The target was an AlpA family phage regulatory protein from Thermodesulfobacteriota.

Target sequence: MQKQKQHQPTEAPPSPSPPATVNPKSLLRLPQVLELIPVSRSAWWAGVKSGLYPAPVKLSANVTCWRASDILEITEGSRHE

Starting minibinder sequence: PSFEDYLNPEERRVARMIRSIIRDFARKMGWKLPPEIEEKIIKEIIPNYKNMSYQDIMDVAESNAFLLLQAANQ

Here is the predicted structure of the unmutated complex.
């Protein structure tokens, strides 16, 4: 039972956002990806190798990232199913 | 003389750490690790290691290993 003064928002407050600190248009480095998809680094790379997980995006010679939107699709699918 | 003969002692310790990361990565992926690829990755990281956290080094070592070894082990 939760009594909050604004628990009945006028405009439907967004459903509690997904991990809403993550902008879907942003890029994530591997540690951030693994906070969202809690597998080992080796399991992550094996999935990238097999095509289970998205291919990385290189921003520069020393910066490799993943699109947050691609990562969130994985976490949302896992959450719904 | 190998590439590592030109490194100072701190750089050699970091190079050994990077090599350990790459070798473990290649083993877990089931890929052979040609020495020239190992050396190439170490050479890319060493000039900038002081500006990199351990996680940064692992990221770069593993991502470069992935791309280079995938191509070499096709």
């Amino acid at each position: 039972m939760q009594k909050q003064k604004q628990h009945q928002p006028t405009e439907a407050p967004p459903s509690p956002s997904p991990p809403a600190t993550v902008n879907p248009k942003s890029l994530l480095r591997l540690p951030q990806v693994l906070e969202l998809i809690p597998v080992s680094r080796s399991a992550w790379w094996a999935g990238v190798k097999s095509g289970l997980y998205p291919a990385p995006v290189k921003l520069s010679a020393n910066v490799t990232c993943w699109r947050a939107s691609d990562i969130l699709e994985i976490t949302e699918g896992s959450r719904h199913e | 003389p190998s590439f590592e003969d030109y490194l100072n002692p701190e750089e050699r310790r970091v190079a050994r750490m990077i090599r350990s990361i790459i070798r473990d990565f290649a083993r877990k992926m089931g890929w052979k690790l040609p020495p020239e690829i190992e050396e190439k990755i170490i050479k890319e990281i060493i000039p900038n290691y002081k500006n990199m956290s351990y996680q940064d080094i692992m990221d770069v070592a593993e991502s470069n290993a992935f791309l280079l070894l995938q191509a070499a082990n096709q």

All structures and effects on binding described here came from computation, and none was measured.

## Trial 1

Mutating the binder's F to A at position 25 and F to L at position 66 was expected to hurt binding badly. F25, in helix 1, had rested against the target's W45, while F66, in helix 3, had touched W45, V48 and K49. The variant had no reliable binding pose, perhaps because smaller side chains left the large tryptophan ring poorly covered. The starting design was kept.

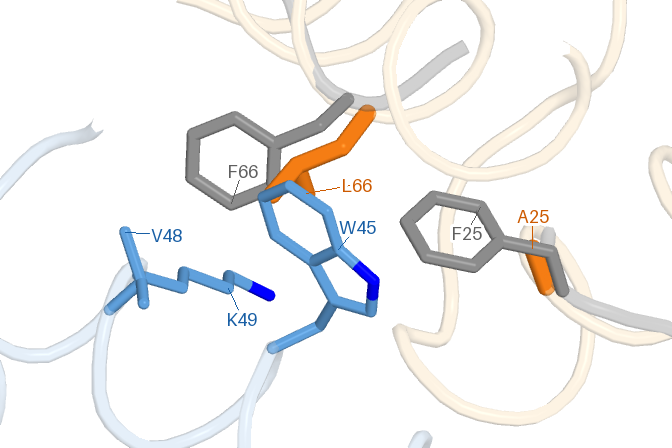
F to A at 25 and F to L at 66, overlaid on the earlier pose, with old side chains gray, new ones orange and target W45, V48 and K49 blue. Only one of the repeated predictions is pictured each time, with dashes for its possible hydrogen bonds; the text goes by what most predictions agree on, which may be fewer bonds.

## Trial 2

A second pair at these sites, F to I at position 25 and F to Y at position 66, was also expected to hurt greatly. Again the binder could not be placed with confidence. Isoleucine lacks the flat ring that had met the target's W45, and tyrosine adds a polar hydroxyl to a largely nonpolar contact. Either could have been responsible.

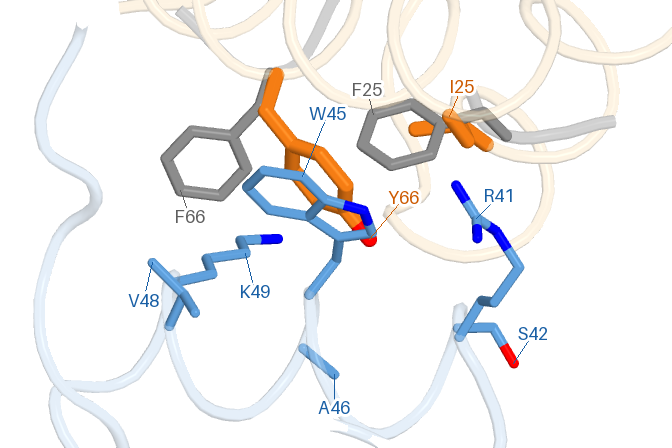
F to I at 25 and F to Y at 66, superposed on the earlier pose near target W45, V48 and K49.

## Trial 3

Changing M to L at position 58 and S to A at position 63, both in helix 3, was expected to help, and this became the best design so far. L58 lay against the target's R41, as methionine had. A63 still touched the target's W45 and T64 but gave up serine's hydrogen bond to T64, and the binder's N64 lost its bond to target K58. Alanine favors helices and may have suited the nonpolar face of W45, though the gain could not be assigned to either mutation.

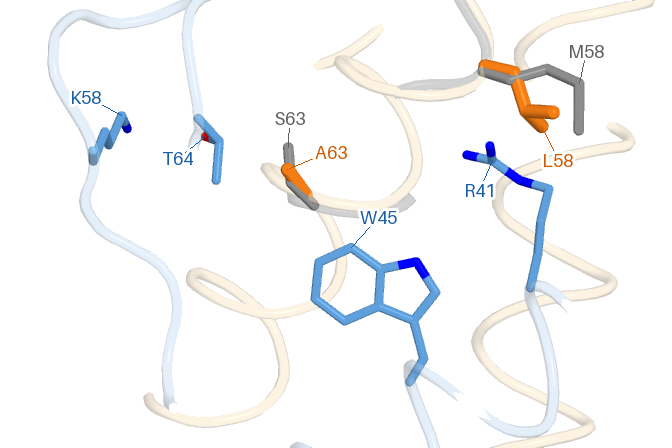
M to L at 58 and S to A at 63, with target R41, W45, K58 and T64.

## Trial 4

L to R at position 58 was expected to leave binding about the same. The arginine kept leucine's contact with the target's R41 but brought two positive charges close together, and the binder's E62 lost its hydrogen bond to target W45. Arginine's long hydrocarbon stem may have stood in for leucine. The best design so far retained L58.

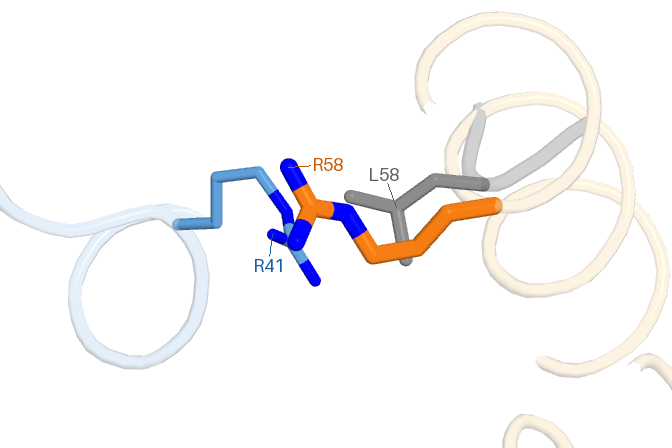
L to R at 58 beside target R41.

## Trial 5

Two helix 1 mutations, F to M at position 25 and M to W at position 29, were expected to hurt and were not kept. M25 still reached the target's W45, and W29 touched W45, A46 and K49 as methionine had. The backbone hydrogen bond from position 29 to K49 disappeared, while the binder's N64 regained its bond to target K58. The same partners were thus within reach, but possibly with a poorer fit.

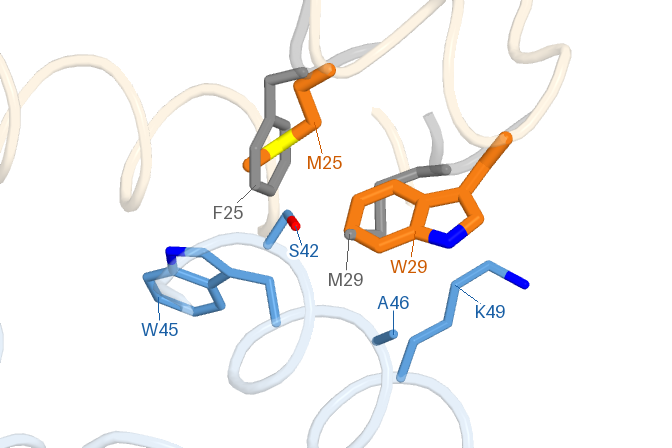
F to M at 25 and M to W at 29, facing target W45, A46 and K49.

## Trial 6

E to V at position 62 together with F to D at position 66 was expected to hurt severely. The binder's E62 had formed a salt bridge with target R41 and a hydrogen bond with W45, and valine's side chain can make neither. Aspartate put a short, charged group where a ring had covered the target's W45, V48 and K49. No dependable pose emerged.

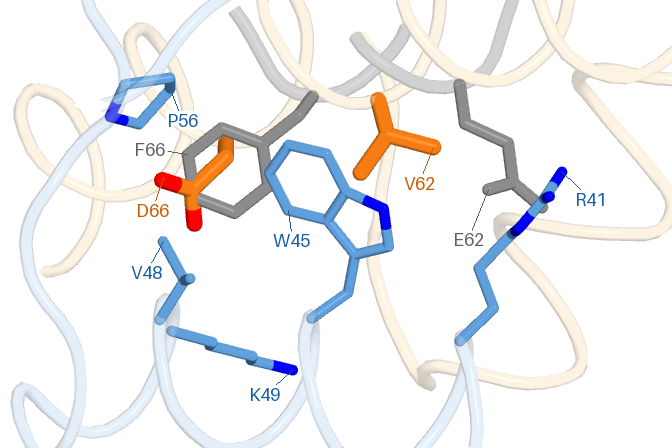
E to V at 62 and F to D at 66, with target R41, W45, V48 and K49.

## Trial 7

The combination of Q to D at position 55 and A to M at position 63 was expected to hurt. The binder's Q55 had only grazed target R41, and D55 found no lasting partner. M63 kept the contacts with the target's W45 and T64 and extended to K58. Meanwhile, the binder's N64 lost a hydrogen bond to the backbone of target A61, and L67 lost contact with target K58. The longer side chain may have displaced its neighbors, so A63 and Q55 stayed.

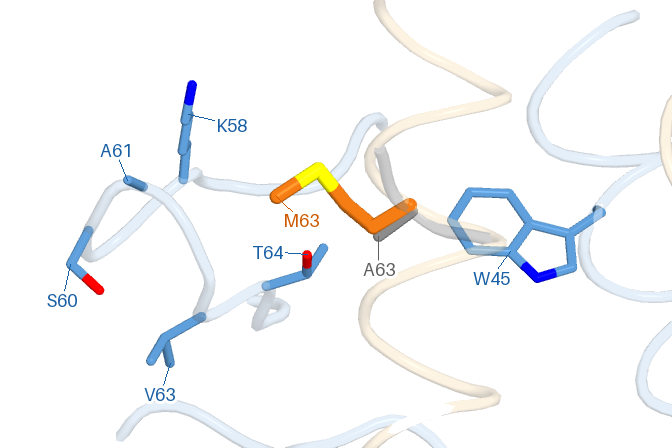
A to M at 63 among target W45, K58, A61 and T64.

## Trial 8

L to E at position 68 was expected to help, and it joined L58 and A63 in the best design so far. Neither residue at this helix 3 position made a persistent contact with the target, so the contacts did not explain the gain. Glutamate may have been better suited to solvent, or to the target's overall positive charge.

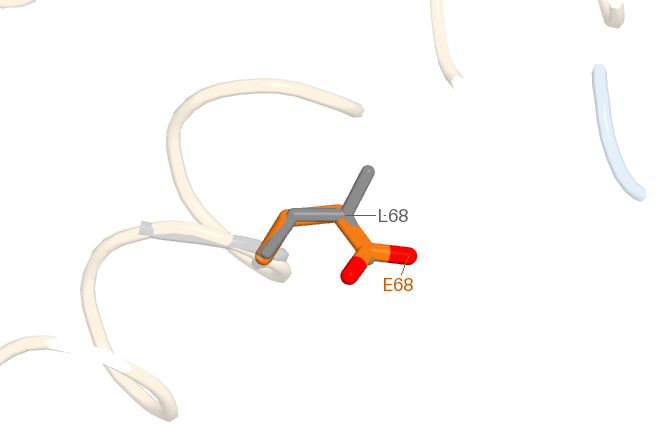
L to E at 68, with no target residue near enough to be drawn.

## Trial 9

Replacing E with N at position 44 and L with D at position 58 was expected to hurt considerably. In helix 2, N44 preserved the backbone hydrogen bond to target N62 and added contact with A61. D58 made a backbone hydrogen bond with target R41 but no longer packed against it, and formed no salt bridge despite its opposite charge. Aspartate may have been too short, although the charge lost at position 44 could also have mattered.

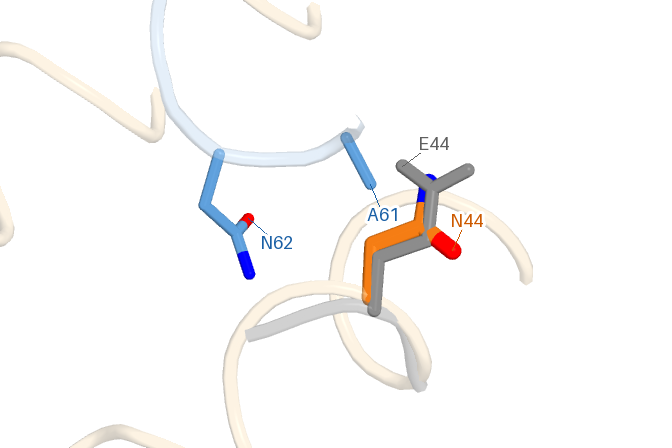
E to N at 44 next to target A61 and N62.

## Trial 10

With Q to H at position 55 and A to K at position 63, the changes were expected to hurt a great deal. H55 lost glutamine's faint contacts with the target's P31 and R41. K63 touched the target's W45, P56 and T64 and hydrogen-bonded to the backbone of A61, while the binder's N64 lost its own bond to that backbone. As with methionine, a long side chain at 63 appeared to gain contacts at a neighbor's expense.

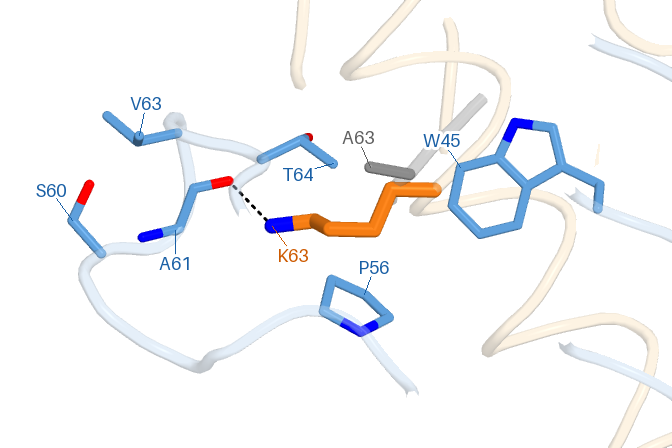
A to K at 63 with target W45, P56, A61 and T64.

## Trial 11

E to I at position 44, paired with L to R at position 67, was expected to hurt substantially. I44 only brushed the target's A61 and N62, and the backbone hydrogen bond to N62 was gone. In helix 3, leucine's packing against target K58 gave way to a close approach of two positive charges. The binder's K28 also lost a hydrogen bond to target S42. Both repulsion and lost bonds were plausible causes.

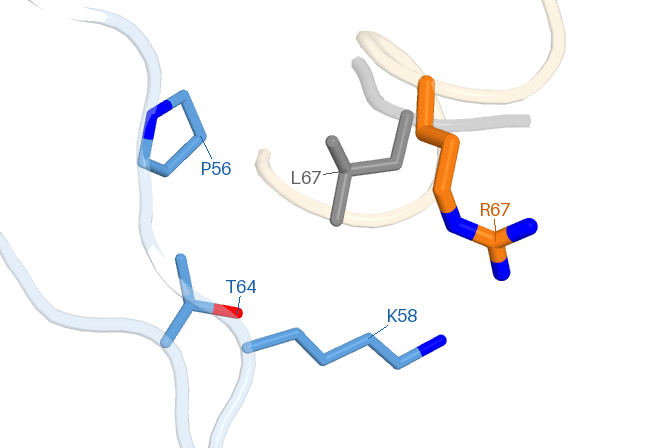
L to R at 67 near target P56, K58 and T64.

## Trial 12

Two isoleucine mutations, E to I at position 62 and A to I at position 63, were expected to hurt heavily. The variant settled into no convincing pose. Position 62 could no longer offer a charge to the target's R41 or a side-chain hydrogen bond to W45. At 63, a branched side chain probably crowded the spot where alanine had met the target's W45 and T64.

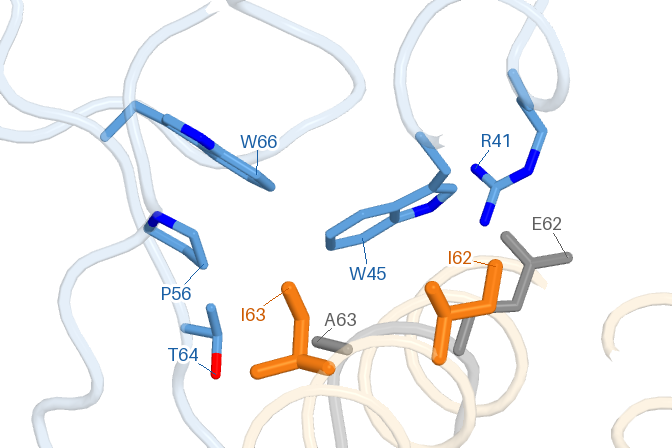
E to I at 62 and A to I at 63, laid over the earlier pose with target R41, W45 and T64.

## Trial 13

On its own, A to Y at position 63 was expected to hurt sharply. The ring reached the target's P56 and K58 as well as W45 and T64. The binder's D59 gained a salt bridge with target R29 but left P31, and the hydrogen bonds from binder K28 to target S42 and from binder N64 to the target's A61 backbone were lost. This single mutation gave the clearest sign that bulk at 63 disturbed the surrounding interface.

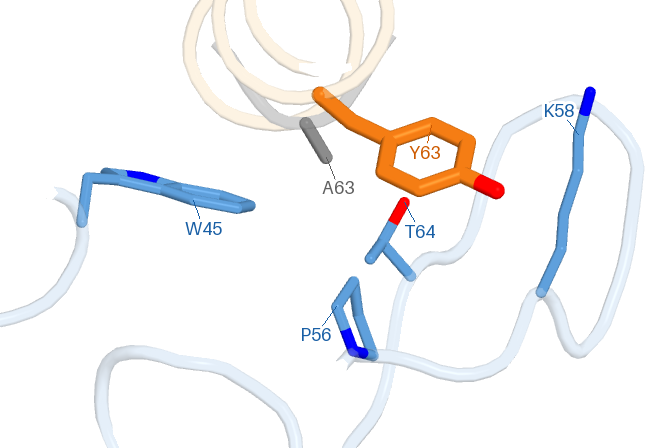
A to Y at 63 against target W45, P56, K58 and T64.

## Trial 14

L to R at position 58 combined with L to T at position 67 was expected to help, and both entered the best design so far. R58 again lay along the target's R41 despite their like charges, while T67 made only slight contact with target K58, where leucine had packed. The binder also lost the hydrogen bonds from K28 to target S42 and from E62 to target W45, along with D59's contact with target P31.

These changes did not account for the gain. R58 alone had been neutral in trial 4, which pointed toward T67, but threonine was never tested separately.

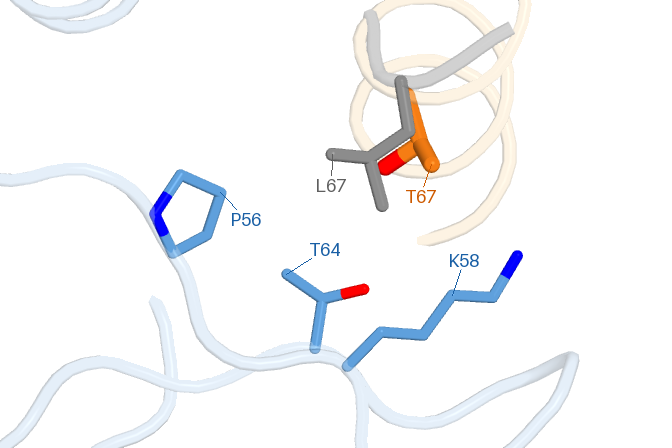
L to T at 67 alongside target P56, K58 and T64.

## Trial 15

Mutating D to S at position 59 and A to K at position 63 was expected to hurt markedly. Serine removed the salt bridge between helix 3 and the target's R41, and lysine again put a long side chain at the site facing W45 and T64. No trustworthy pose was found. K63 had still allowed one in trial 10, hinting that D59 helped anchor the binder, though the two designs differed elsewhere too.

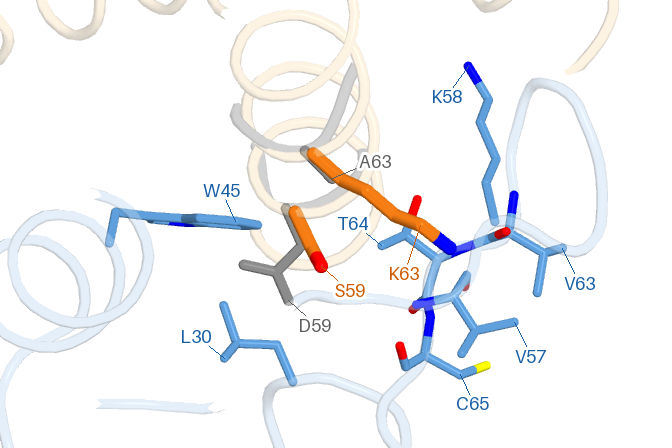
D to S at 59 and A to K at 63, placed on the earlier pose near target W45, K58 and T64.

## Trial 16

E to V at position 44 with F to Y at position 66 was expected to hurt by a wide margin. V44 still touched the target's A61 but, like isoleucine before it, lost the backbone hydrogen bond to N62. Y66 kept phenylalanine's contacts with the target's W45, V48 and K49 and added P56. The missing bond or an awkwardly placed hydroxyl may have outweighed that extra reach.

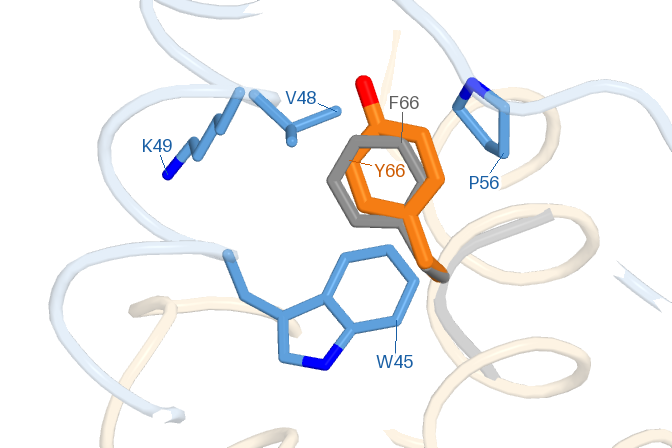
F to Y at 66 with target W45, V48, K49 and P56.

## Trial 17

F to Y at position 25 and W to Q at position 31 were together expected to hurt badly, and the variant had no well-defined pose. The first added a hydroxyl to the ring that met target W45. The second removed the large ring, in the loop after helix 1, that had lain against target K49. Both may have weakened the nonpolar cover over this target helix.

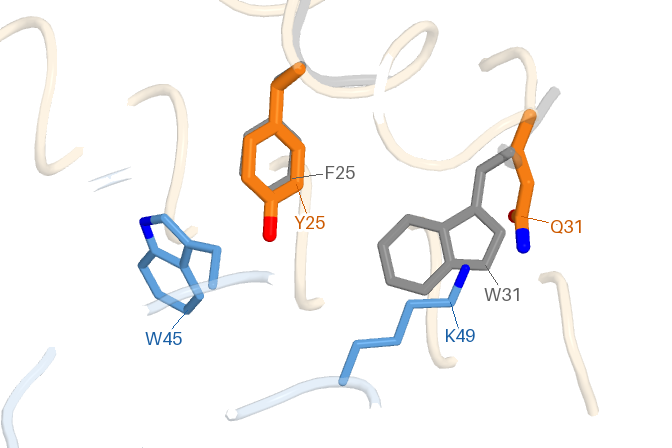
F to Y at 25 and W to Q at 31, superposed on the earlier pose with target W45 and K49.

## Final design and what the predictions favored

The best design overall came from trial 14. It carried M to R at position 58, S to A at position 63, L to T at position 67 and L to E at position 68. It had a confidently modelled interface and was predicted to bind far better than the starting design.

Final sequence: PSFEDYLNPEERRVARMIRSIIRDFARKMGWKLPPEIEEKIIKEIIPNYKNMSYQDIRDVAEANAFTELQAANQ

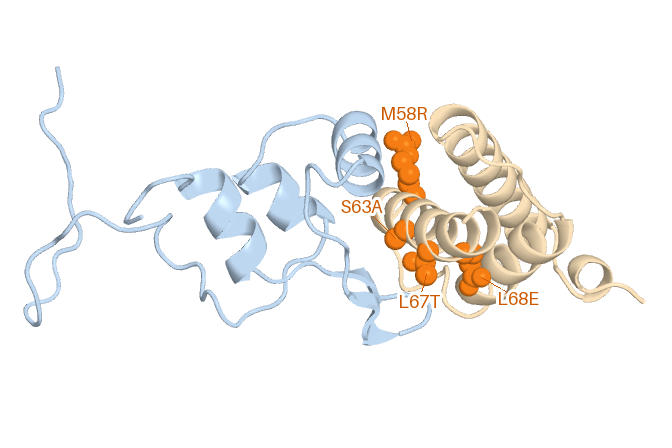
The final complex, with the target pale blue, the binder pale orange and the side chains that differ from the start as orange spheres.

The predictions favored nonpolar cover around the target's W45, V48 and K49, supplied by the binder's F25, M29, W31 and F66. Every variant that altered these did worse, although all carried two mutations. Position 63, facing target W45 and T64, did best with a small side chain, alanine.

Opposite the target's R41, the favored arrangement was an acidic D59 and a side chain at 58 long enough to pack, such as leucine or arginine. At the target's A61 and N62 loop, the binder's E44 and N64 made hydrogen bonds involving the backbone, and V60 added packing. Variants that replaced E44 or E62 fared poorly, though neither was changed alone and E62 was not among the final design's main contacts. Threonine at 67 and glutamate at 68 were favored despite little or no contact with the target.

The predictions argued most clearly against bulk at 63. More tentatively, they disfavored changing the aromatic residues, removing the acids at 44, 59 and 62, shortening 58 to aspartate, or placing a positive charge at 67 beside the target's K58.